Sequence changes in a minibinder against a restriction endonuclease

The target is a restriction endonuclease from an Anaerolineaceae bacterium, possibly a single domain of it.

Target sequence: MAKIRDAKGRRKNQSPSGYSRLFGNVALGNLLSKVHAAVISSGNELERLILERCQRINDFDNFVTDLDNRSPGIFVATKRQIKKSKKVETRFEPDLLAFDLVHRICYVIEVKDGDQFDTKKSEGERNTLHSFTSDVASVLPFSFKIYMCSFNAPSKEAIYHGLKHKFPLDELMTGKELCDLLGIDYDEILDIRKQDQEDNIDYFVESLKNIPEILNRWGHK

Starting binder sequence: GDFDDDDDDREERRKYRDEVDEYIYDKLREAFKDEGPTDDDFEREVIKVFADFLNDVIDLVNSGDEDLDKKFLKLVRKALKRLKKVFKKHKQ

Folding the sequences together gives this model.
């Protein structure tokens, strides 16, 4: 999860937040607004942690037009880079593309935190990933492998059951397997996420302590 | 079998959740300088509302669910409804 302390929260200038009115406390409303912002950015935060550690493509369009001048290795492109490409036109973008230049494999990867999937959305997402490979097959001289990654899942079998068997096992990936593919340290990412979670708990609790109206309103002493 | 695998995964998730819950309660008690059972049921009940809220938020973020906006709002409304009940119960 993104850090709550760094979240900006609600930006409307016209009235207090709905949280502030519901409880009659502006400081609590502002805190909940910051928590809301951190929650909705949580997928982007996981993506950031992964991308900071992998071998990234700086100029995606140049990369895909000049493959013969690249060193062997795994090169990663982001959803934003794919979306903004003038060389690769797609209807939908995966979270990550990983290019294995040695074996000429392009990994098309969607990343989720857990294995609590909506079955219908998961089937649609699988179809979207397959559509992406069809859209780019004529311009990317690679074999394609599709993966649904559940970063927190303990095993492919847990993901398979969570998806109600809608993805075959050979299209599933744990967070550990993703990190192994990308040559990055899974345990380092888990440690950072644990520290960020503790910081978020500490920040929330300390912020509550600074709202005396919660404690003083009842006068139960 | 499939049942055995599901039970193991469920137990591991429960152990992790219990560790996070304990951390949250420890931090809430430390912040309000309460140790063990409090003399004030109001403070204990308020701490429980916020502890449950934090646990629910952590579970939501870790679930892989895409409807975070709507589900977060539901968690906030649940917590505030409970908090209003605690305030009403202890208002004299």
């Amino acid at each position: 999860m993104a850090k709550i302390r760094d979240a900006k929260g609600r930006r409307k200038n016209q009235s207090p937040s709905g949280y502030s009115r519901l409880f009659g406390n502006v400081a609590l409303g502002n805190l909940l607004s910051k928590v809301h912002a951190a929650v909705i950015s949580s997928g982007n935060e996981l993506e950031r942690l992964i991308l900071e550690r992998c071998q990234r493509i700086n100029d995606f369009d140049n990369f895909v037009t000049d493959l013969d001048n690249r060193s062997p290795g795994i090169f990663v492109a982001t959803k934003r880079q794919i979306k903004k490409s003038k060389k690769v036109e797609t209807r939908f973008e995966p979270d990550l593309l990983a290019f294995d230049l040695v074996h000429r494999i392009c990994y098309v990867i969607e990343v989720k935190d857990g294995d609590q999937f909506d079955t219908k959305k998961s089937e649609g997402e699988r179809n979207t990933l397959h559509s992406f490979t069809s859209d780019v097959a004529s311009v990317l001289p690679f074999s394609f492998k599709i993966y649904m990654c559940s970063f927190n899942a303990p095993s492919k079998e847990a993901i398979y059951h969570g998806l109600k068997h809608k993805f075959p096992l050979d299209e599933l990936m744990t967070g550990k397997e993703l990190c192994d593919l990308l040559g990055i340290d899974y345990d380092e990412i888990l440690d950072i996420r644990k520290q960020d979670q503790e910081d978020n708990i500490d920040y929330f609790v300390e912020s509550l302590k600074n709202i005396p109206e919660i404690l003083n309103r009842w006068g139960h002493k | 079998g499939d049942f055995d695998d599901d039970d193991d995964d469920r137990e591991e998730r429960r152990k992790y959740r219990d560790e996070v819950d304990e951390y949250i309660y420890d931090k809430l008690r430390e912040a309000f300088k309460d140790e063990g059972p409090t003399d004030d049921d109001f403070e204990r009940e308020v701490i429980k509302v916020f502890a449950d809220f934090l646990n629910d938020v952590i579970d939501l973020v870790n679930s892989g669910d895409e409807d975070l906006d709507k589900k977060f709002l539901k968690l906030v409304r649940k917590a505030l409804k409970r908090l209003k009940k605690v305030f009403k119960k202890h208002k004299q």

All structures here are predictions, and the effect of each replacement is inferred from the computed interface, not measured.

1. E66D leaves predicted binding about the same. Binder Glu66 sits in the loop between helices 2 and 3, where it forms a salt bridge with target Lys112 but also lies near the like charge of target Glu125. The shorter aspartate keeps the salt bridge, is no longer close to Glu125, and touches target Lys121. Easing the apparent repulsion brings no clear benefit, and the starting design remains the parent.

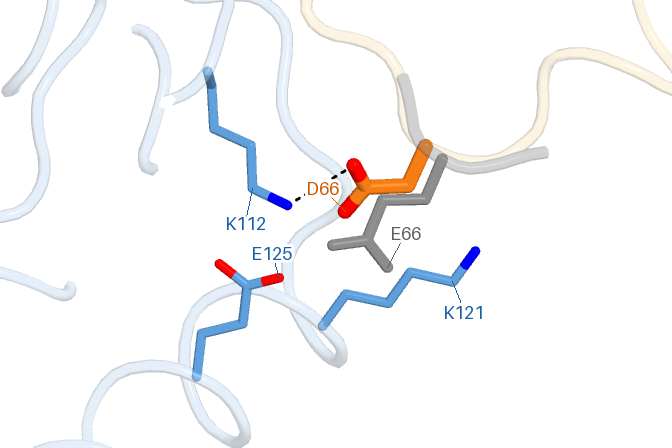
E66D near target Lys112, Lys121 and Glu125, with the old side chain in gray, the new one in orange and target residues in blue. Dashes in these pictures mark polar contacts in a single prediction; some don't hold up in repeat predictions, and the text doesn't count them.

2. With F42Y/H90Y, predicted affinity is essentially unchanged. Binder Phe42, in helix 2, rests against target Trp218; tyrosine lies against target Arg217 instead and hydrogen bonds to its backbone. In helix 3, binder His90 has no persistent partner, whereas Tyr90 makes a backbone hydrogen bond with the same arginine. Meanwhile binder Tyr23 loses its contact with target Glu198 and its hydrogen bond to Asp202, so gains and losses may cancel. Neither replacement is kept.

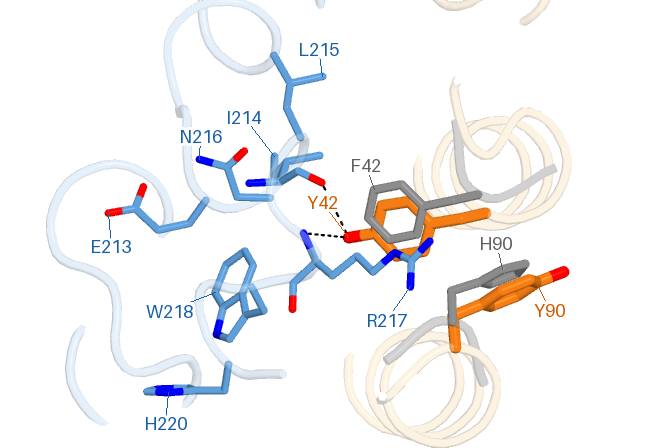
F42Y/H90Y beside target residues Glu213 through Trp218 and His220.

3. F50M is predicted to bind worse. From helix 2, binder Phe50 covers a hydrophobic patch made of target Phe204, Leu208 and Ile214. Methionine still reaches the first two but loses Ile214. A flexible, narrow side chain probably fills this site less well than a broad ring, and a new backbone hydrogen bond between binder Ala31 and target Lys209 does not make up the difference. Phe50 stays.

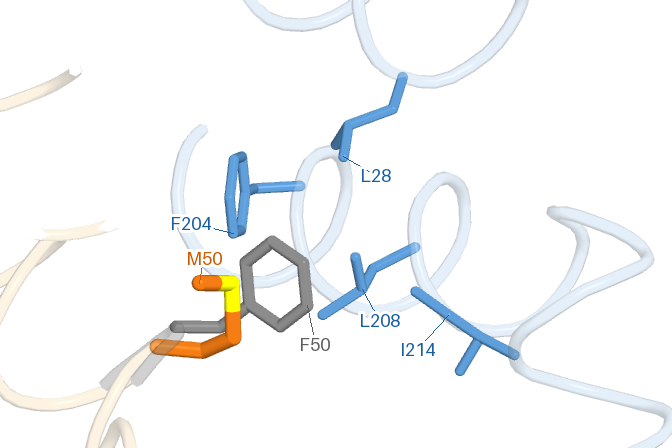
F50M with target Leu28, Phe204, Leu208 and Ile214.

4. The calculation disfavors L83F. Binder Leu83, in helix 3, sits against target Phe23. The phenylalanine contacts target Ile214 instead, and further along the helix binder Leu73 loses touch with target His36. The larger ring may not fit where leucine does, disturbing how the helix lies on the target. The parent keeps its leucine.

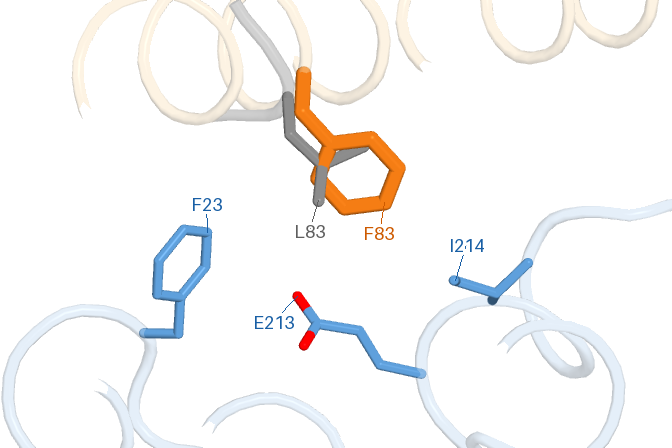
L83F with target Phe23, Glu213 and Ile214.

5. E66K makes little difference to predicted binding. Reversing the charge in this binder loop removes the salt bridge to target Lys112 and exchanges a like-charge neighbor, target Glu125, for another, Lys121. Binder Ser63 also loses its backbone hydrogen bond to target Gln116, while binder Leu54, Val61 and Asp69 pick up contacts with target Ile201, Ser42 and Ile40, respectively. Since glutamate, aspartate and lysine all fare alike, the salt bridge seems to contribute little. The parent is unchanged.

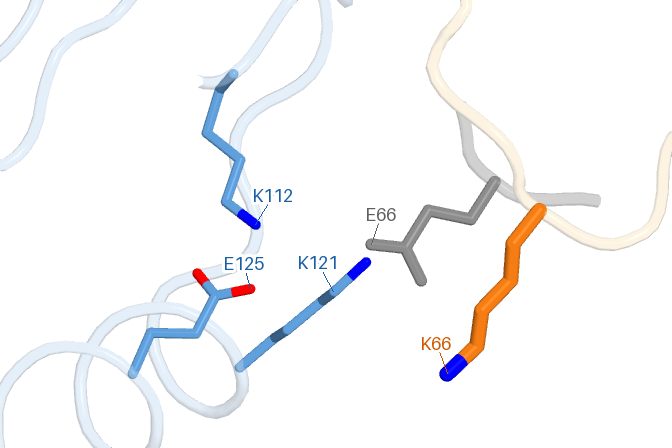
E66K among target Lys112, Lys121 and Glu125.

6. Predicted affinity rises with L80H. Binder Leu80, in helix 3, lies against target Leu22 and Phe23. Histidine preserves both contacts and adds a hydrogen bond to the backbone of Leu22. This plausibly explains the gain: the flat ring still covers the hydrophobic side chains, while its nitrogen satisfies a main-chain group that leucine cannot. The model also shifts elsewhere, bringing binder Phe42 and Val46 against target Leu215 and binder Phe50 against target Leu28, though binder Tyr23 gives up its hydrogen bond to target Asp202. This mutant becomes the parent.

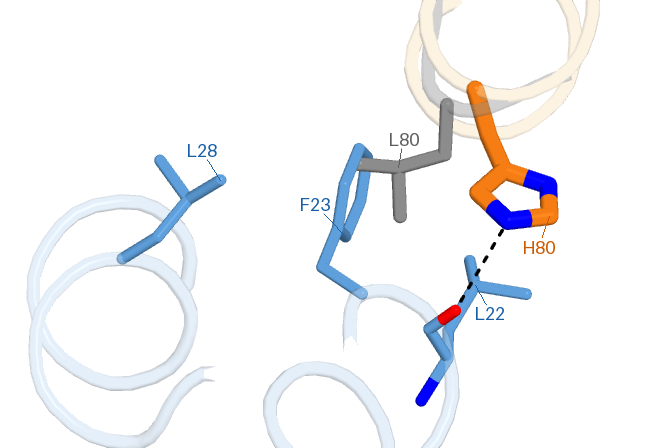
L80H with target Leu22, Phe23 and Leu28.

7. K91R is neither favored nor disfavored by the calculation. Binder Lys91, in the C-terminal tail, only grazes target Arg217, and arginine finds no lasting partner. A swap that conserves charge at the fringe of the interface has little to act on, and it is not carried forward.

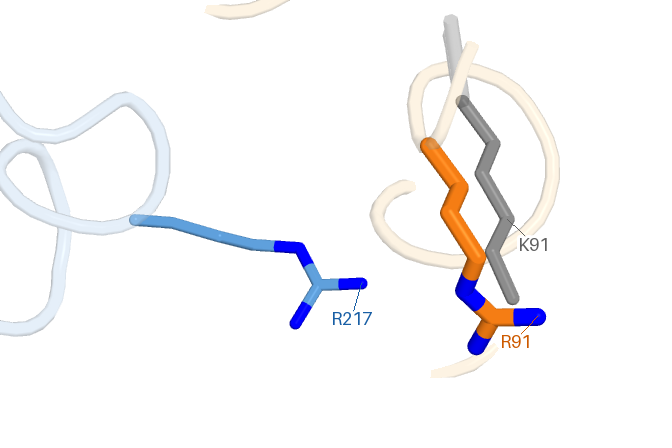
K91R near target Arg217.

8. Predicted binding is much weaker for F42L/F72K. Binder Phe72, in helix 3, nestles among target Tyr19, Val35, His36 and Val39. Lysine hydrogen bonds to His36 and still touches Val39, but loses Tyr19 and Val35, and nearby binder Asp69 loses its own hydrogen bond to His36. In helix 2, the smaller Leu42 no longer reaches target Leu215. Putting a charge into the largely hydrophobic site around position 72 is the likelier cause, although the two replacements are not tested separately. Both are dropped.

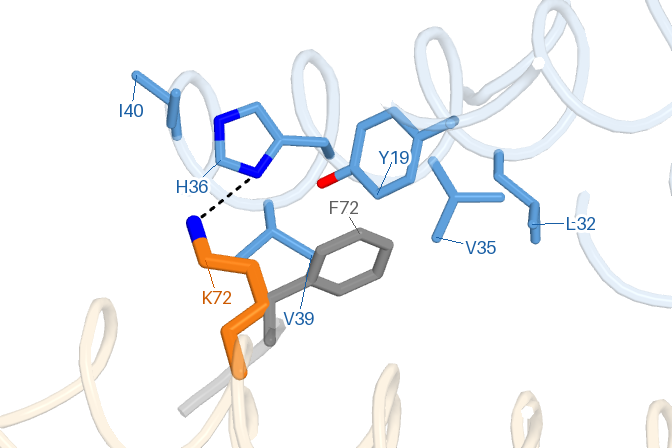
F72K with target Tyr19, Leu32, Val35, His36, Val39 and Ile40.

9. P37S is predicted to bind about as well as the parent. The position lies in the binder loop between helices 1 and 2, and neither proline nor serine makes a stable contact with the target. Serine should loosen the loop, and a few contacts shift elsewhere, with binder Glu35 meeting target Lys209 and binder Phe87 leaving target Trp218, but to no net effect. Pro37 is retained.

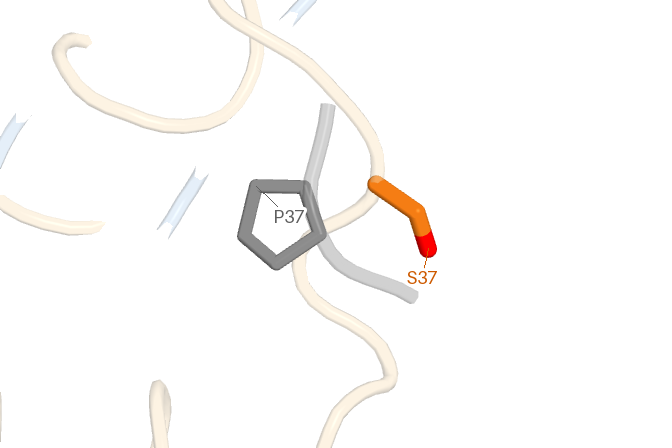
P37S, with the old binder superimposed on the new pose and no target residue near enough to draw.

10. E43Q has no appreciable effect on predicted affinity. Binder Glu43, in helix 2, leans on target Leu215, and glutamine does the same. The two side chains are nearly identical in shape, and a contact with leucine has no use for the charge, which probably explains the indifference. The parent stands.

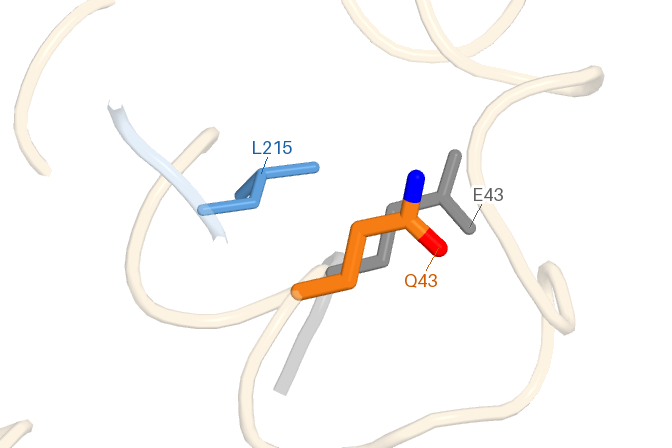
E43Q beside target Leu215.

11. Predicted affinity falls sharply with L54V/D69F. Binder Leu54, in helix 2, contacts target Ile201 and Phe204 in the parent, but the shorter valine reaches only Phe204. In helix 3, binder Asp69 hydrogen bonds to target His36 and touches Ile40; phenylalanine merely rests against His36. Binder Phe42 and Val46 also come away from target Leu215, and Phe50 from Ile214. Thinner hydrophobic packing and the lost hydrogen bond could both contribute, and this pair cannot tell them apart. Neither is adopted.

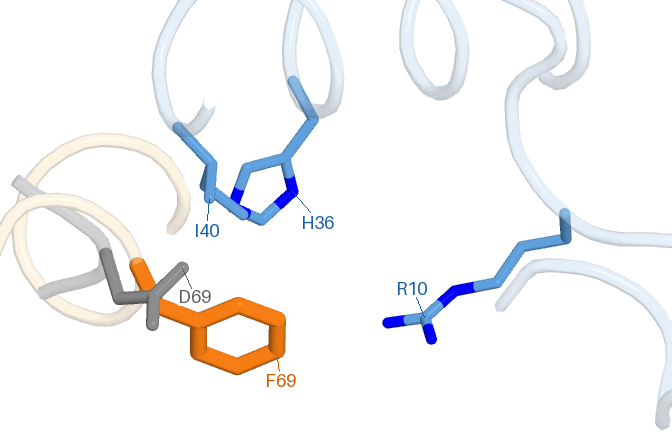
D69F with target Arg10, His36 and Ile40.

12. For L54Y, predicted binding is about level with the parent. Tyrosine at this helix 2 position keeps the leucine's contacts with target Ile201 and Phe204 and extends to Asn200. The site evidently has room for a larger residue, but binder Ile58 loses target Gln197, and other contacts come and go further away. The added bulk may simply trade one contact for another, and Leu54 stays.

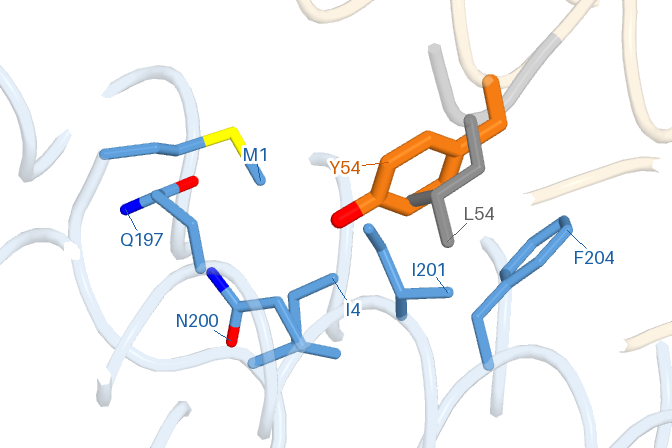
L54Y with target Met1, Ile4, Gln197, Asn200, Ile201 and Phe204.

13. F42Y/D69S is favored by the calculation. Where binder Phe42 touches target Leu215, tyrosine hydrogen bonds to the backbone of Ile214 and lies along Arg217. Binder Ser69 keeps the aspartate's hydrogen bond to target His36 with a smaller, neutral side chain, though it no longer reaches Ile40. In helix 1, binder Tyr23 regains its hydrogen bond to target Asp202. Either replacement could be responsible: F42Y gives no gain in mutant 2, but there it has a different companion and a different parent. Both are carried forward, with His80, in the new parent.

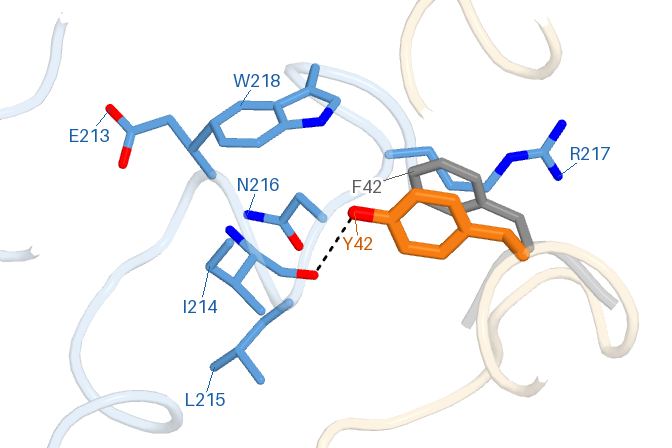
F42Y beside target residues Glu213 through Trp218.

14. Predicted binding is weaker with F53V. Binder Phe53, in helix 2, bridges target Leu32 and Phe204, residues far apart in sequence but on the same surface. Valine holds on to neither, presumably leaving a gap. Helix 1 also shifts: binder Phe32 gains contacts with target Leu208, Lys209 and Ile214, while binder Tyr23 loses Glu198 and Asp202. The parent keeps Phe53.

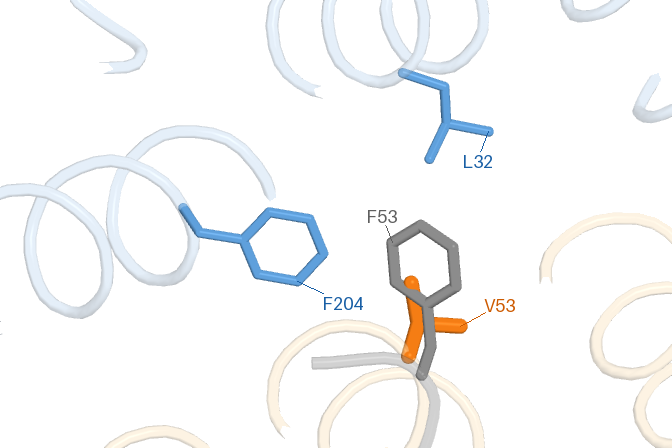
F53V with target Leu32 and Phe204.

15. L73K/H90Y is predicted to bind worse than the parent. Binder Leu73, in helix 3, lies against the ring of target Tyr19, whereas lysine contacts His36 instead. Binder His90 just brushes target Arg217, and Tyr90 has no consistent contact. Losing the hydrophobic contact with Tyr19 is the more plausible cause, since position 90 is peripheral, but neither replacement is tested alone. Both are discarded.

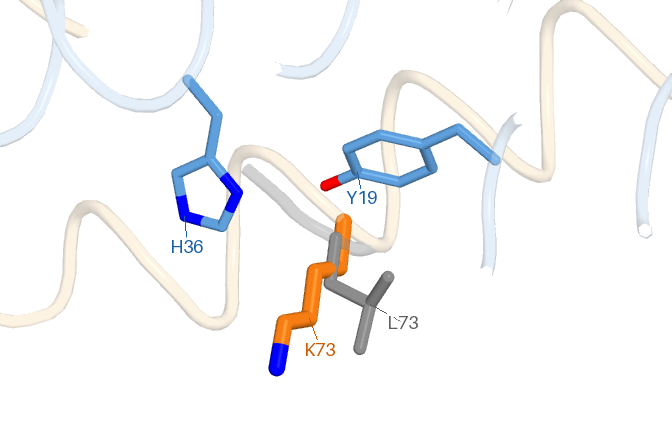
L73K with target Tyr19 and His36.

The best design of the run is mutant 13, which differs from the start by F42Y/D69S/L80H. It is predicted to bind better than the starting design, and its modelled interface is confident.

Final binder sequence: GDFDDDDDDREERRKYRDEVDEYIYDKLREAFKDEGPTDDDYEREVIKVFADFLNDVIDLVNSGDEDLSKKFLKLVRKAHKRLKKVFKKHKQ

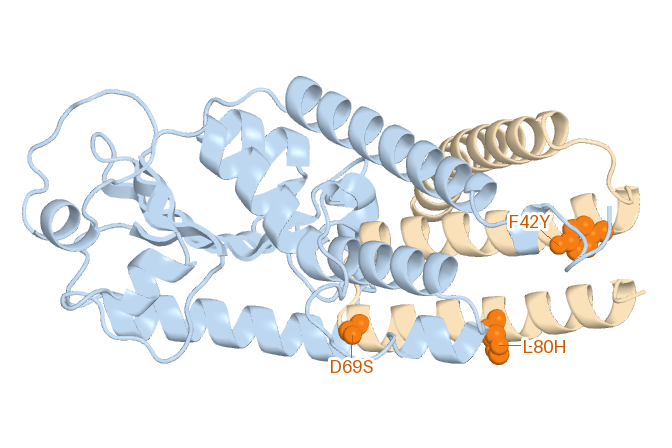
The final complex, with the target in pale blue, the binder in pale orange and side chains that differ from the start as orange spheres.

For this target, the predictions favor a hydrophobic core contributed by binder helices 2 and 3. Large aromatic side chains suit position 50, against target Phe204, Leu208 and Ile214, and position 53, between target Leu32 and Phe204. Leucine fits position 83, beside target Phe23, and position 54 accepts leucine or tyrosine. Binder Phe72 and Leu73, around target Tyr19, also appear important, though the evidence comes from double mutants.

Around that core, the calculation favors side chains that hydrogen bond while staying in close contact. The clearest case is binder His80, bonding to the backbone of target Leu22. Binder Tyr42, reaching the backbone of target Ile214, and Ser69, bonding to target His36, are favored as a pair. Binder Arg13 and Lys27 form modelled salt bridges with target Asp115 and Asp202, but their worth is untested, and the replacements tried at binder positions 37, 43, 66 and 91 matter little.

The changes to avoid, on these predictions, are trading the rings at 50 and 53 for slimmer or smaller side chains and enlarging 83 to phenylalanine. Less certainly, the same goes for lysine at 72 or 73, leucine at 42, valine at 54 and phenylalanine at 69, each of which is disfavored only in combination with another replacement.